Researcher: A methionine on one of the target's strands sits at the center of this site, with a helix and a loop nearby. The target is a flavin reductase like domain-containing protein from Pseudomonadota.

Target sequence: MFYETEKNDHGLPYNPYKSIVVPRPIGWISTLDQNGRVNLAPYSQFNNLGYDPPYVMFSASHKSAAGELKDSVANIIATGEFVCNMATYDLREAVARSSEIVDPEIDELSAVELTAEASRLVAPPRVAESPVHLECRFHTSLMLPGYNAANTTHVVVGQVLGVHIREDAFTPDGKIDIARLQPLARMGYQDYTSVSSVFEIVPEGPMAEALKAGLGGEAKGRR

Starting 64-residue minibinder: GEGVEVKDWVAINWYDEDGKLRQLIIVWYLKNGEPREAVFDLEDVPVADLTKNVNEALEKVRAA

Predicted complex (target, then binder):
Amino acid sequence: MFYETEKNDHGLPYNPYKSIVVPRPIGWISTLDQNGRVNLAPYSQFNNLGYDPPYVMFSASHKSAAGELKDSVANIIATGEFVCNMATYDLREAVARSSEIVDPEIDELSAVELTAEASRLVAPPRVAESPVHLECRFHTSLMLPGYNAANTTHVVVGQVLGVHIREDAFTPDGKIDIARLQPLARMGYQDYTSVSSVFEIVPEGPMAEALKAGLGGEAKGRR
Amino acid sequence: GEGVEVKDWVAINWYDEDGKLRQLIIVWYLKNGEPREAVFDLEDVPVADLTKNVNEALEKVRAA
Repeated sequence: MFYETEKNDHGLPYNPYKSIVVPRPIGWISTLDQNGRVNLAPYSQFNNLGYDPPYVMFSASHKSAAGELKDSVANIIATGEFVCNMATYDLREAVARSSEIVDPEIDELSAVELTAEASRLVAPPRVAESPVHLECRFHTSLMLPGYNAANTTHVVVGQVLGVHIREDAFTPDGKIDIARLQPLARMGYQDYTSVSSVFEIVPEGPMAEALKAGLGGEAKGRR
Repeated sequence: GEGVEVKDWVAINWYDEDGKLRQLIIVWYLKNGEPREAVFDLEDVPVADLTKNVNEALEKVRAA
């Protein structure tokens, strides 16, 4: 089948676009408001944007003629800081519950029975139960129009300043053990998956040496 | 004004070297079928105004 996105006349009972840019990494983002209250929310429009320095992005859809920002976006722009917490299969219920909390006066870590742990470079806390944390500084945001004039997509870009990795997240040969961590991903609708296995494709051809060099954690190149 | 059709826009927000929030808004439109561009470069923007400023920029273009 084919449909134009502006017409949105696909004739299906569910929006197919929700489930075709998948699997989506989850940015499980902790922020502070201007009163020091912790906000924790998952964003399934999240990805890595490079390595030198590392950047991340996430986006949120805003539907408001009044111009209200989602709490995480407003907090990040106002304070300049946020933490990305890795979402895993073990944390899946807490991730889902954190998306349901709308009262800004609630301590969201306590509400989902999670432990705050202090960050080293930024003010928002880390989810102690998460195996990986990215301490981020706001870099730039981008606002994009919707087909409906009241709607805006807001893209937030953060520079990753610091990385926490739990010691048991490594394979014996020093790679991140994805199958052990089982990162959680959004599949659209109410569906998730977790990564329980990986496979390797070994490069061949003219780029093979450059690609092997890119695997080195000691490449000193922060480049 | 008459003959104006907004086609697209983007806004970019960042903190400048003085720690002040800046917002750049670009609007692409047609004036009597001819492609035009309006640029709004705003300094020291309150976070609460980011969406309002986009709406005001669009209104200014539509009134042109």

How does the binder meet that methionine?

Modeller: All structures and binding outcomes here are computed predictions, not assay measurements. The methionine is M143, and the binder's first strand pairs with its strand, while the binder's second strand and helix reach the target helix around I77. Residues we discuss below position 60 are the binder's, and the rest are the target's. Each trial starts from the incumbent, the best design so far.

Researcher: A11, on the first strand, shares a backbone hydrogen bond with M143 and rests against it. Does A11I reduce the binder's predicted affinity?

Modeller: Yes, predicted affinity falls sharply, and no reliable pose emerges. A branched side chain probably crowds M143 where the strands need to sit close.

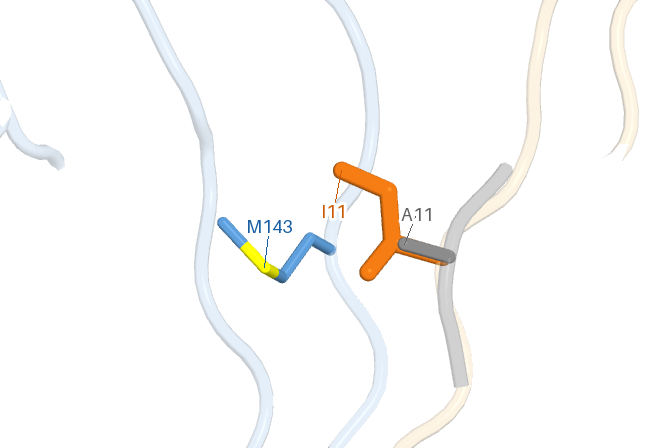
A11I beside M143, with the variant laid onto the earlier pose, the old side chain gray, the new one orange and the target blue. Each close-up shows one of several predicted models, with close polar atoms joined by dashes; the text follows the consensus of the predictions, so the two can differ.

Researcher: V10 and I12 touch L142, while Y15 contacts I77 and F138 and hydrogen-bonds to the I77 backbone. Say we engineer V10F/I12Y/Y15F into that strand. Gain, loss, or no real change?

Modeller: A large predicted loss, with no dependable placement. Two new rings may crowd L142, and phenylalanine lacks tyrosine's hydrogen-bonding hydroxyl, but the effects cannot be separated.

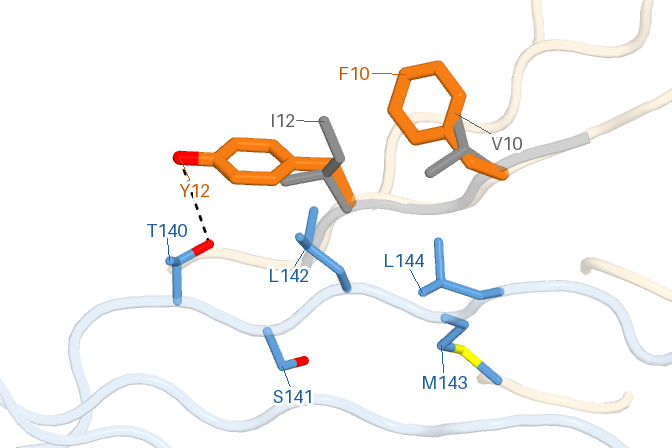
I12Y and V10F near target residues T140 to L144.

Researcher: D8, early in the first strand, only grazes P145. Can D8S be regarded as beneficial for engaging the target?

Modeller: No, it is predicted to be strongly detrimental. S8 still grazes P145, and N13 even gains a hydrogen bond involving the backbone with T140. The contacts do not explain this loss.

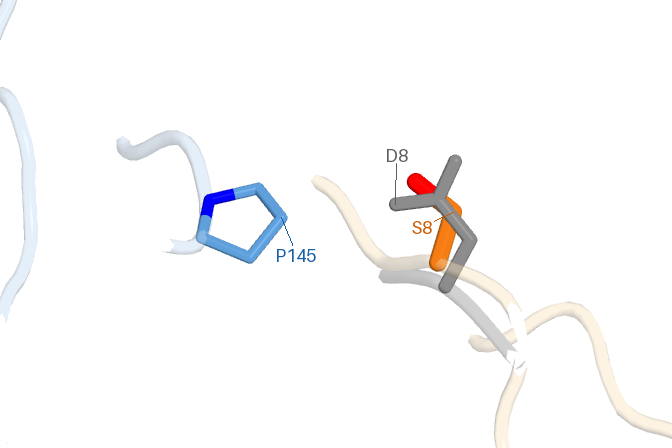
D8S beside P145.

Researcher: N13, mid-strand, hydrogen-bonds to S141 both backbone to backbone and through a further link. Does N13A reduce affinity?

Modeller: Yes, modelled affinity drops steeply, and the pose becomes uncertain. Alanine keeps the backbone groups, so the asparagine side chain probably helps secure the strand pairing.

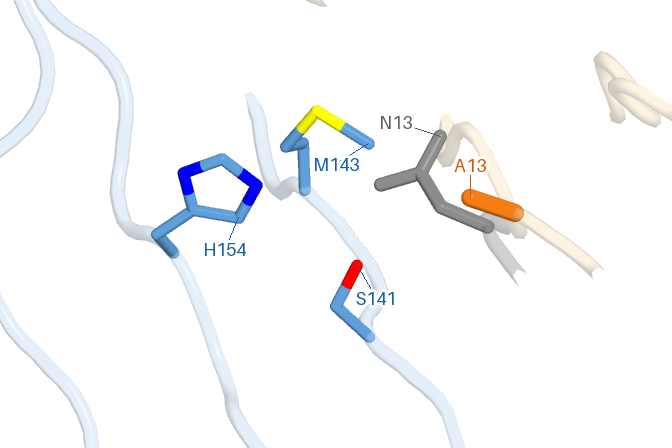
N13A with S141, M143 and H154.

Researcher: A11 touches M143, I12 touches L142, and L21 on the second strand touches I77. Say we introduce A11L/I12Y/L21Y. What happens to binding?

Modeller: A heavy predicted loss, without a trustworthy pose. All three add bulk at existing contacts, so crowding is plausible, though no single substitution can be blamed.

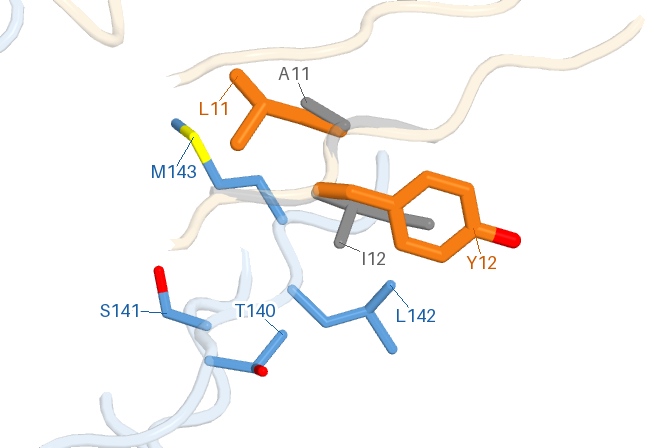
I12Y and A11L near T140 to M143, with the variant laid onto the earlier pose.

Researcher: Taking L21 and its I77 contact alone, can L21I be regarded as beneficial?

Modeller: Yes, it is predicted to help, and this design becomes the incumbent. I21 still meets I77, Y15 adds contact with G80 and a hydrogen bond to its backbone, and V47 in the binder's helix reaches A74. Isoleucine suits strands and is the same size as leucine, so it may settle the binder against the target helix.

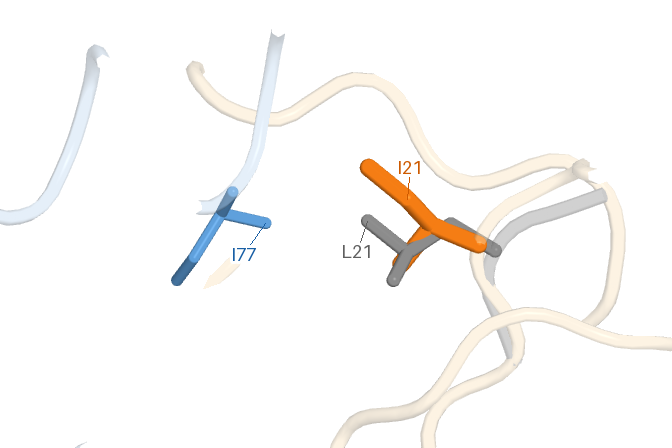
L21I beside I77.

Researcher: N13 bonds to S141. In the binder's helix, T51 touches G67 and hydrogen-bonds to its backbone, and V54 touches M143. Does N13S/T51P/V54A reduce affinity?

Modeller: Yes, expected affinity falls greatly, and no pose is convincing. Serine may be too short, proline can disrupt a helix, and alanine covers less of M143. Any could contribute.

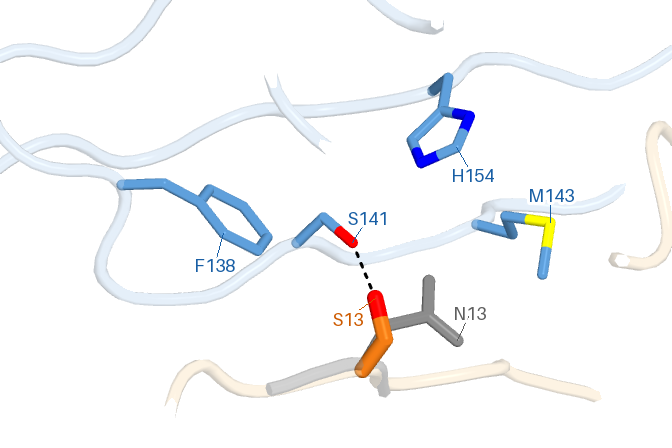
N13S with F138, S141, M143 and H154.

Researcher: Y15 now bonds to the I77 and G80 backbones and touches G80 and F138. T51 holds G67, and N55 in the helix brushes A65. Say we make Y15R/T51M/N55M. Gain, loss, or neither?

Modeller: A predicted gain, and all three carry forward in the new incumbent. R15 hydrogen-bonds to the I77 and A78 backbones and lies against T79, G80 and F138. Arginine likely suits the exposed carbonyls at the end of this helix. M51 gives up threonine's hydrogen bond but nestles among H62, G67, L69, M143 and T152, as a long, flexible nonpolar chain can. M55 makes no lasting contact. The credit belongs to the set.

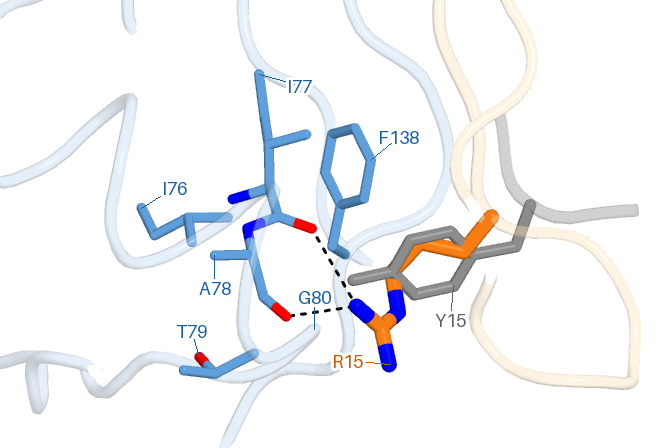
Y15R with target residues I76 to G80 and F138.

Researcher: With A11 against M143, R15 at that helix end and M55 free of the target, can A11S/R15I/M55Q be regarded as beneficial?

Modeller: No, the prediction is much worse. S11 keeps alanine's contacts and Q55 skims A65, but I15 retains only F138. Losing arginine's hydrogen bonds is the most visible change, although the other substitutions may matter.

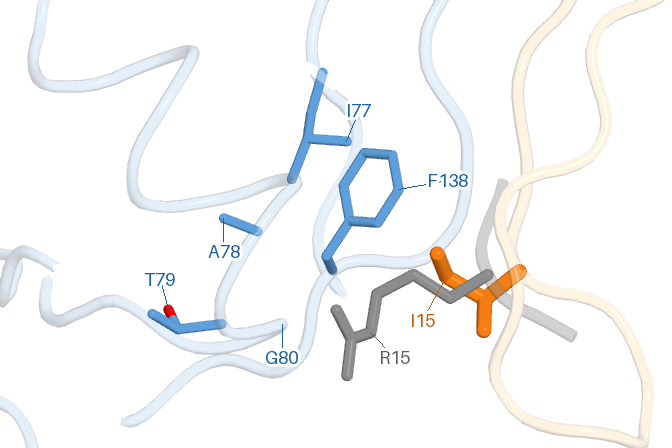
R15I with I77 to G80 and F138.

Researcher: Back to N13 and its bonds with S141. Does N13Y reduce affinity?

Modeller: Yes, predicted affinity plunges, and the binder has no settled placement. Since both alanine and tyrosine fare badly alone, the position seems to need asparagine's particular reach and hydrogen bonding.

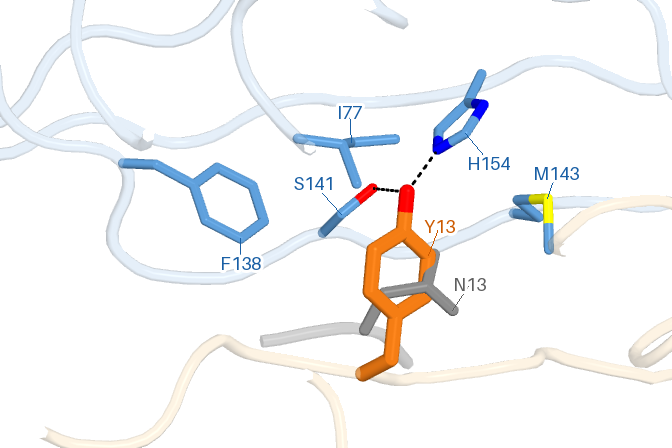
N13Y with I77, F138, S141, M143 and H154.

Researcher: R15 bonds to I77 and A78 and touches T79, G80 and F138. Say we make R15I alone. Gain, loss, or no real change?

Modeller: A clear predicted loss, though smaller than with A11S/M55Q included. I15 touches only F138, and its side chain cannot donate hydrogen bonds. This supports a role for arginine and suggests that the other pair carried an additional cost.

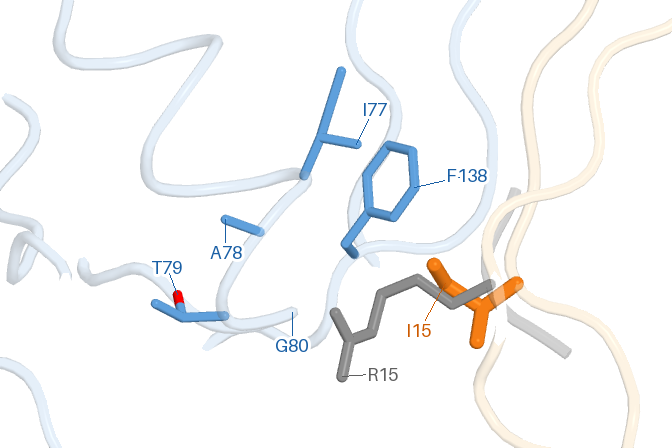
R15I with I77, A78, T79, G80 and F138.

Researcher: D8 grazes P145, I12 rests on L142, and R15 bonds to the helix end. Can D8M/I12V/R15L be regarded as beneficial?

Modeller: No, it is computed to be highly detrimental. M8 sits against P145, W9 reaches T152, and M51 and M55 reach A65. However, V12 only skims T140 to L142, and L15 keeps just F138. The added contacts apparently cannot offset those losses.

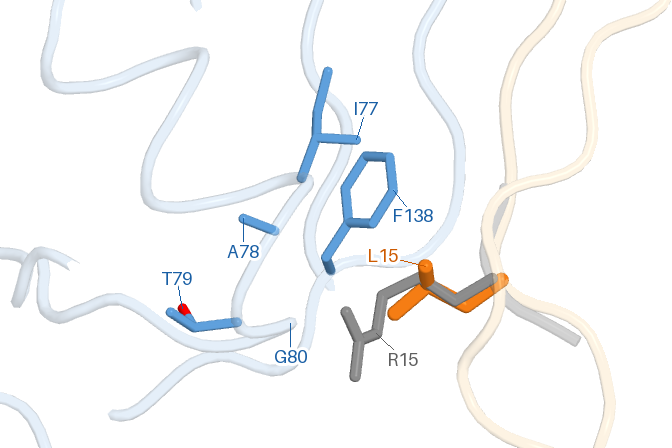
R15L with I77 to G80 and F138.

Researcher: Does R15Y, which exchanges the arginine bonded to I77 and A78 for the original residue, reduce affinity?

Modeller: Yes, modelled affinity drops sharply, with no reliable pose. Tyrosine was accommodated alongside T51 and N55, so its fit seems to depend on the rest of the binder. The two methionines do not deliver the earlier gain without arginine.

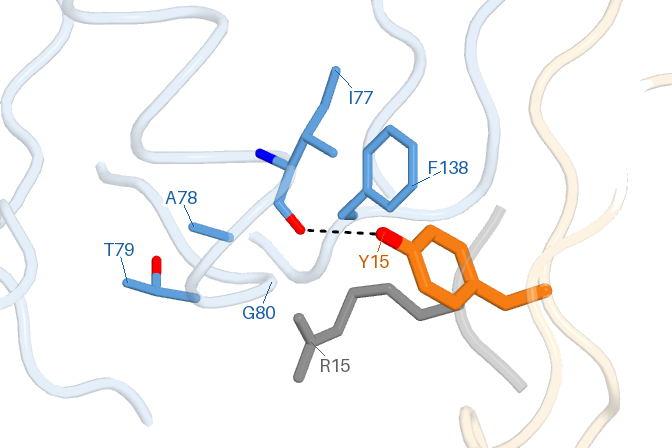
R15Y with I77 to G80 and F138.

Researcher: V10 now only brushes L142, M143 and L144. On the second strand, I21 meets I77 and Q23 grazes M143. Say we engineer V10L/I21Y/Q23W. How does binding respond?

Modeller: With a large predicted loss and an uncertain pose. The aromatic rings may hold the second strand away from the target, but none of these substitutions is tested alone.

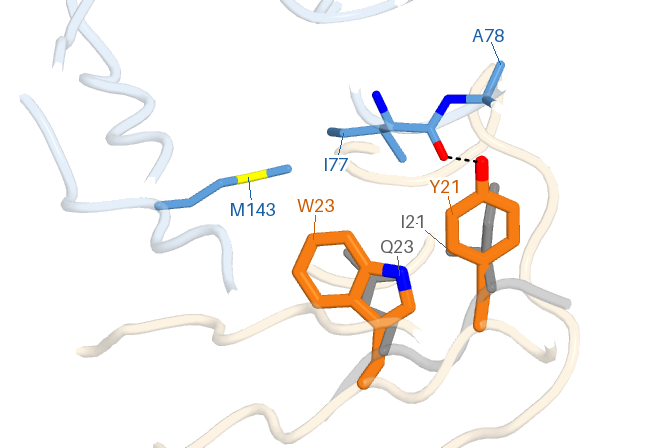
I21Y and Q23W with I77, A78 and M143.

Researcher: Along the first strand, A11 meets M143, I12 meets L142, and R15 bonds to I77 and A78. Can A11F/I12Y/R15Y be regarded as beneficial?

Modeller: No, predicted binding is far poorer, and no pose is credible. R15Y is damaging by itself, and every larger nonpolar residue tried at position 11 accompanies a lost pose, consistent with little room there.

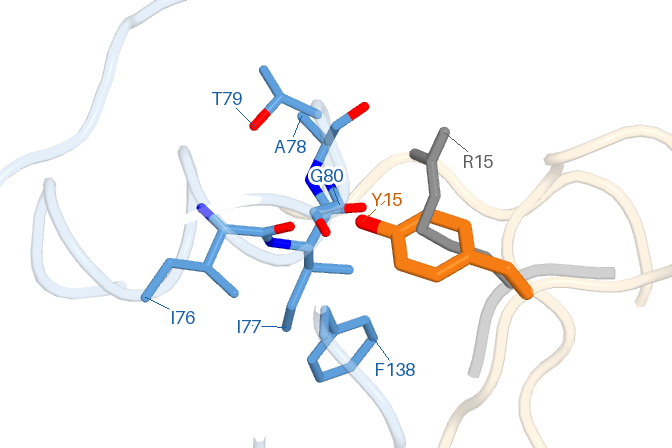
R15Y near I76 to G80 and F138, with the variant laid onto the earlier pose.

Researcher: L50, in the binder's helix, leans on I77. Does L50R reduce affinity?

Modeller: Yes, expected affinity falls substantially. R50 touches both I77 and M143, while M51 loses G67. A charge between nonpolar side chains is probably costly, and it may also displace its neighbor.

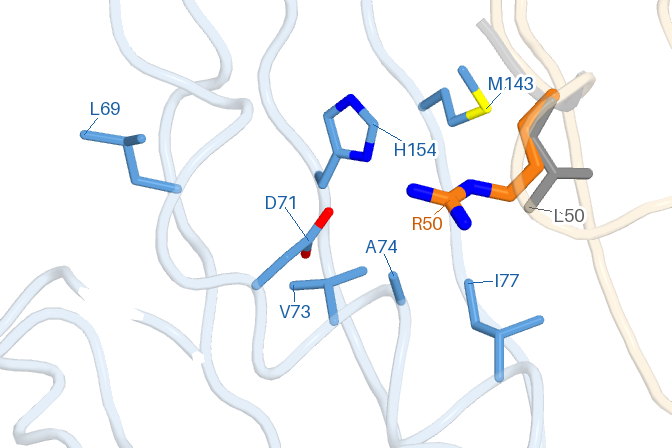
L50R with L69, D71, V73, A74, I77, M143 and H154.

Researcher: W9, on the first strand, covers M143, L144 and P145. Say we make W9G. Gain, loss, or no real change?

Modeller: A major predicted loss, leaving no dependable pose. Glycine removes a broad nonpolar surface and makes the strand more flexible, and both probably hurt.

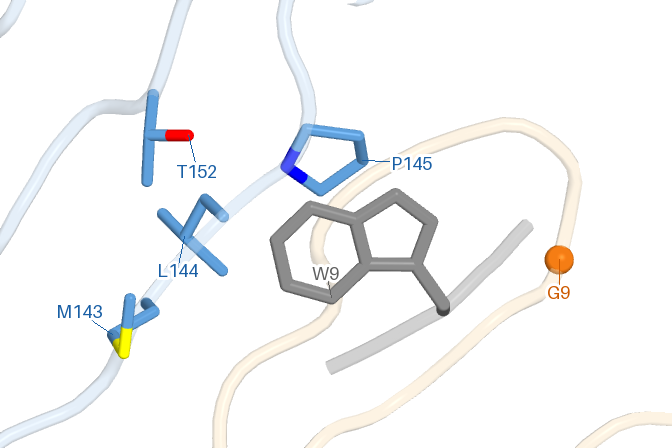
W9G near M143, L144, P145 and T152, with the variant laid onto the earlier pose.

Researcher: R15 bonds to the helix end, M51 sits among H62, G67, L69, M143 and T152, and M55 has no stable partner. Can R15T/M51Q/M55L be regarded as beneficial?

Modeller: No, it is predicted to be very detrimental. T15 merely brushes F138. Q51 hydrogen-bonds to the G67 backbone and keeps L69 and M143, but loses H62 and T152. L55 gains A65 and A66, and W9 gains T152, apparently too little to compensate.

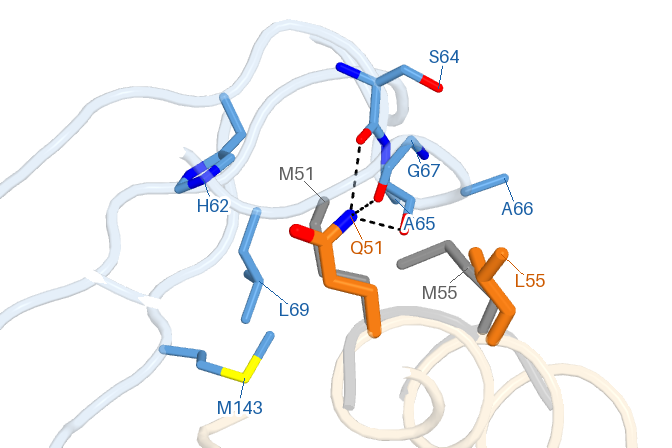
M51Q and M55L with H62, S64 to G67, L69 and M143.

Researcher: Which design comes out best overall?

Modeller: The incumbent carrying Y15R/L21I/T51M/N55M. Its predicted binding is far better than the starting design's, and its interface is modelled with confidence.

Final sequence: GEGVEVKDWVAINWRDEDGKIRQLIIVWYLKNGEPREAVFDLEDVPVADLMKNVMEALEKVRAA

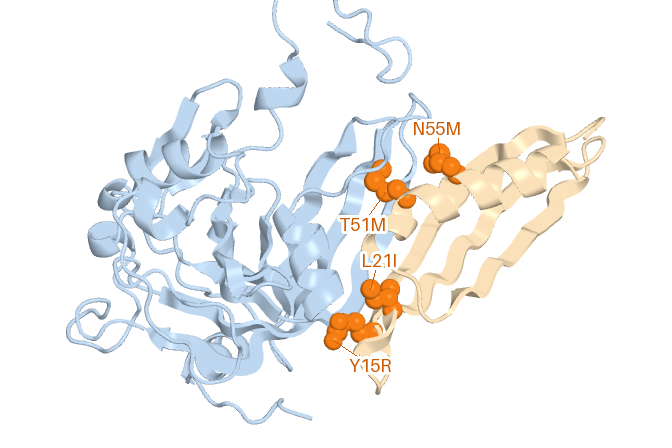
The final complex, with the target pale blue, the binder pale orange and the side chains that differ from the start as orange spheres.

Researcher: What does this target want from a binder?

Modeller: The predictions favor a strand paired closely with S141 and M143. It carries a broad tryptophan at 9 over M143 to P145, a small alanine at 11, isoleucine at 12 against L142, and asparagine at 13 for S141. Arginine at 15 supplies hydrogen bonds to the I77 and A78 backbones. Around I77, they favor aliphatic side chains: I21, V47 and L50. M51 and V54 cover M143, with M51 extending toward L69, although its separate benefit is unproven. M55 has no evident interface role, whereas D8 is worth keeping despite its faint contact.

The predictions argue against bulk at 11, replacing W9, N13 or R15, and a charge at 50. Aromatic residues at 12 and 21 also look unpromising, though that evidence comes only from combined substitutions.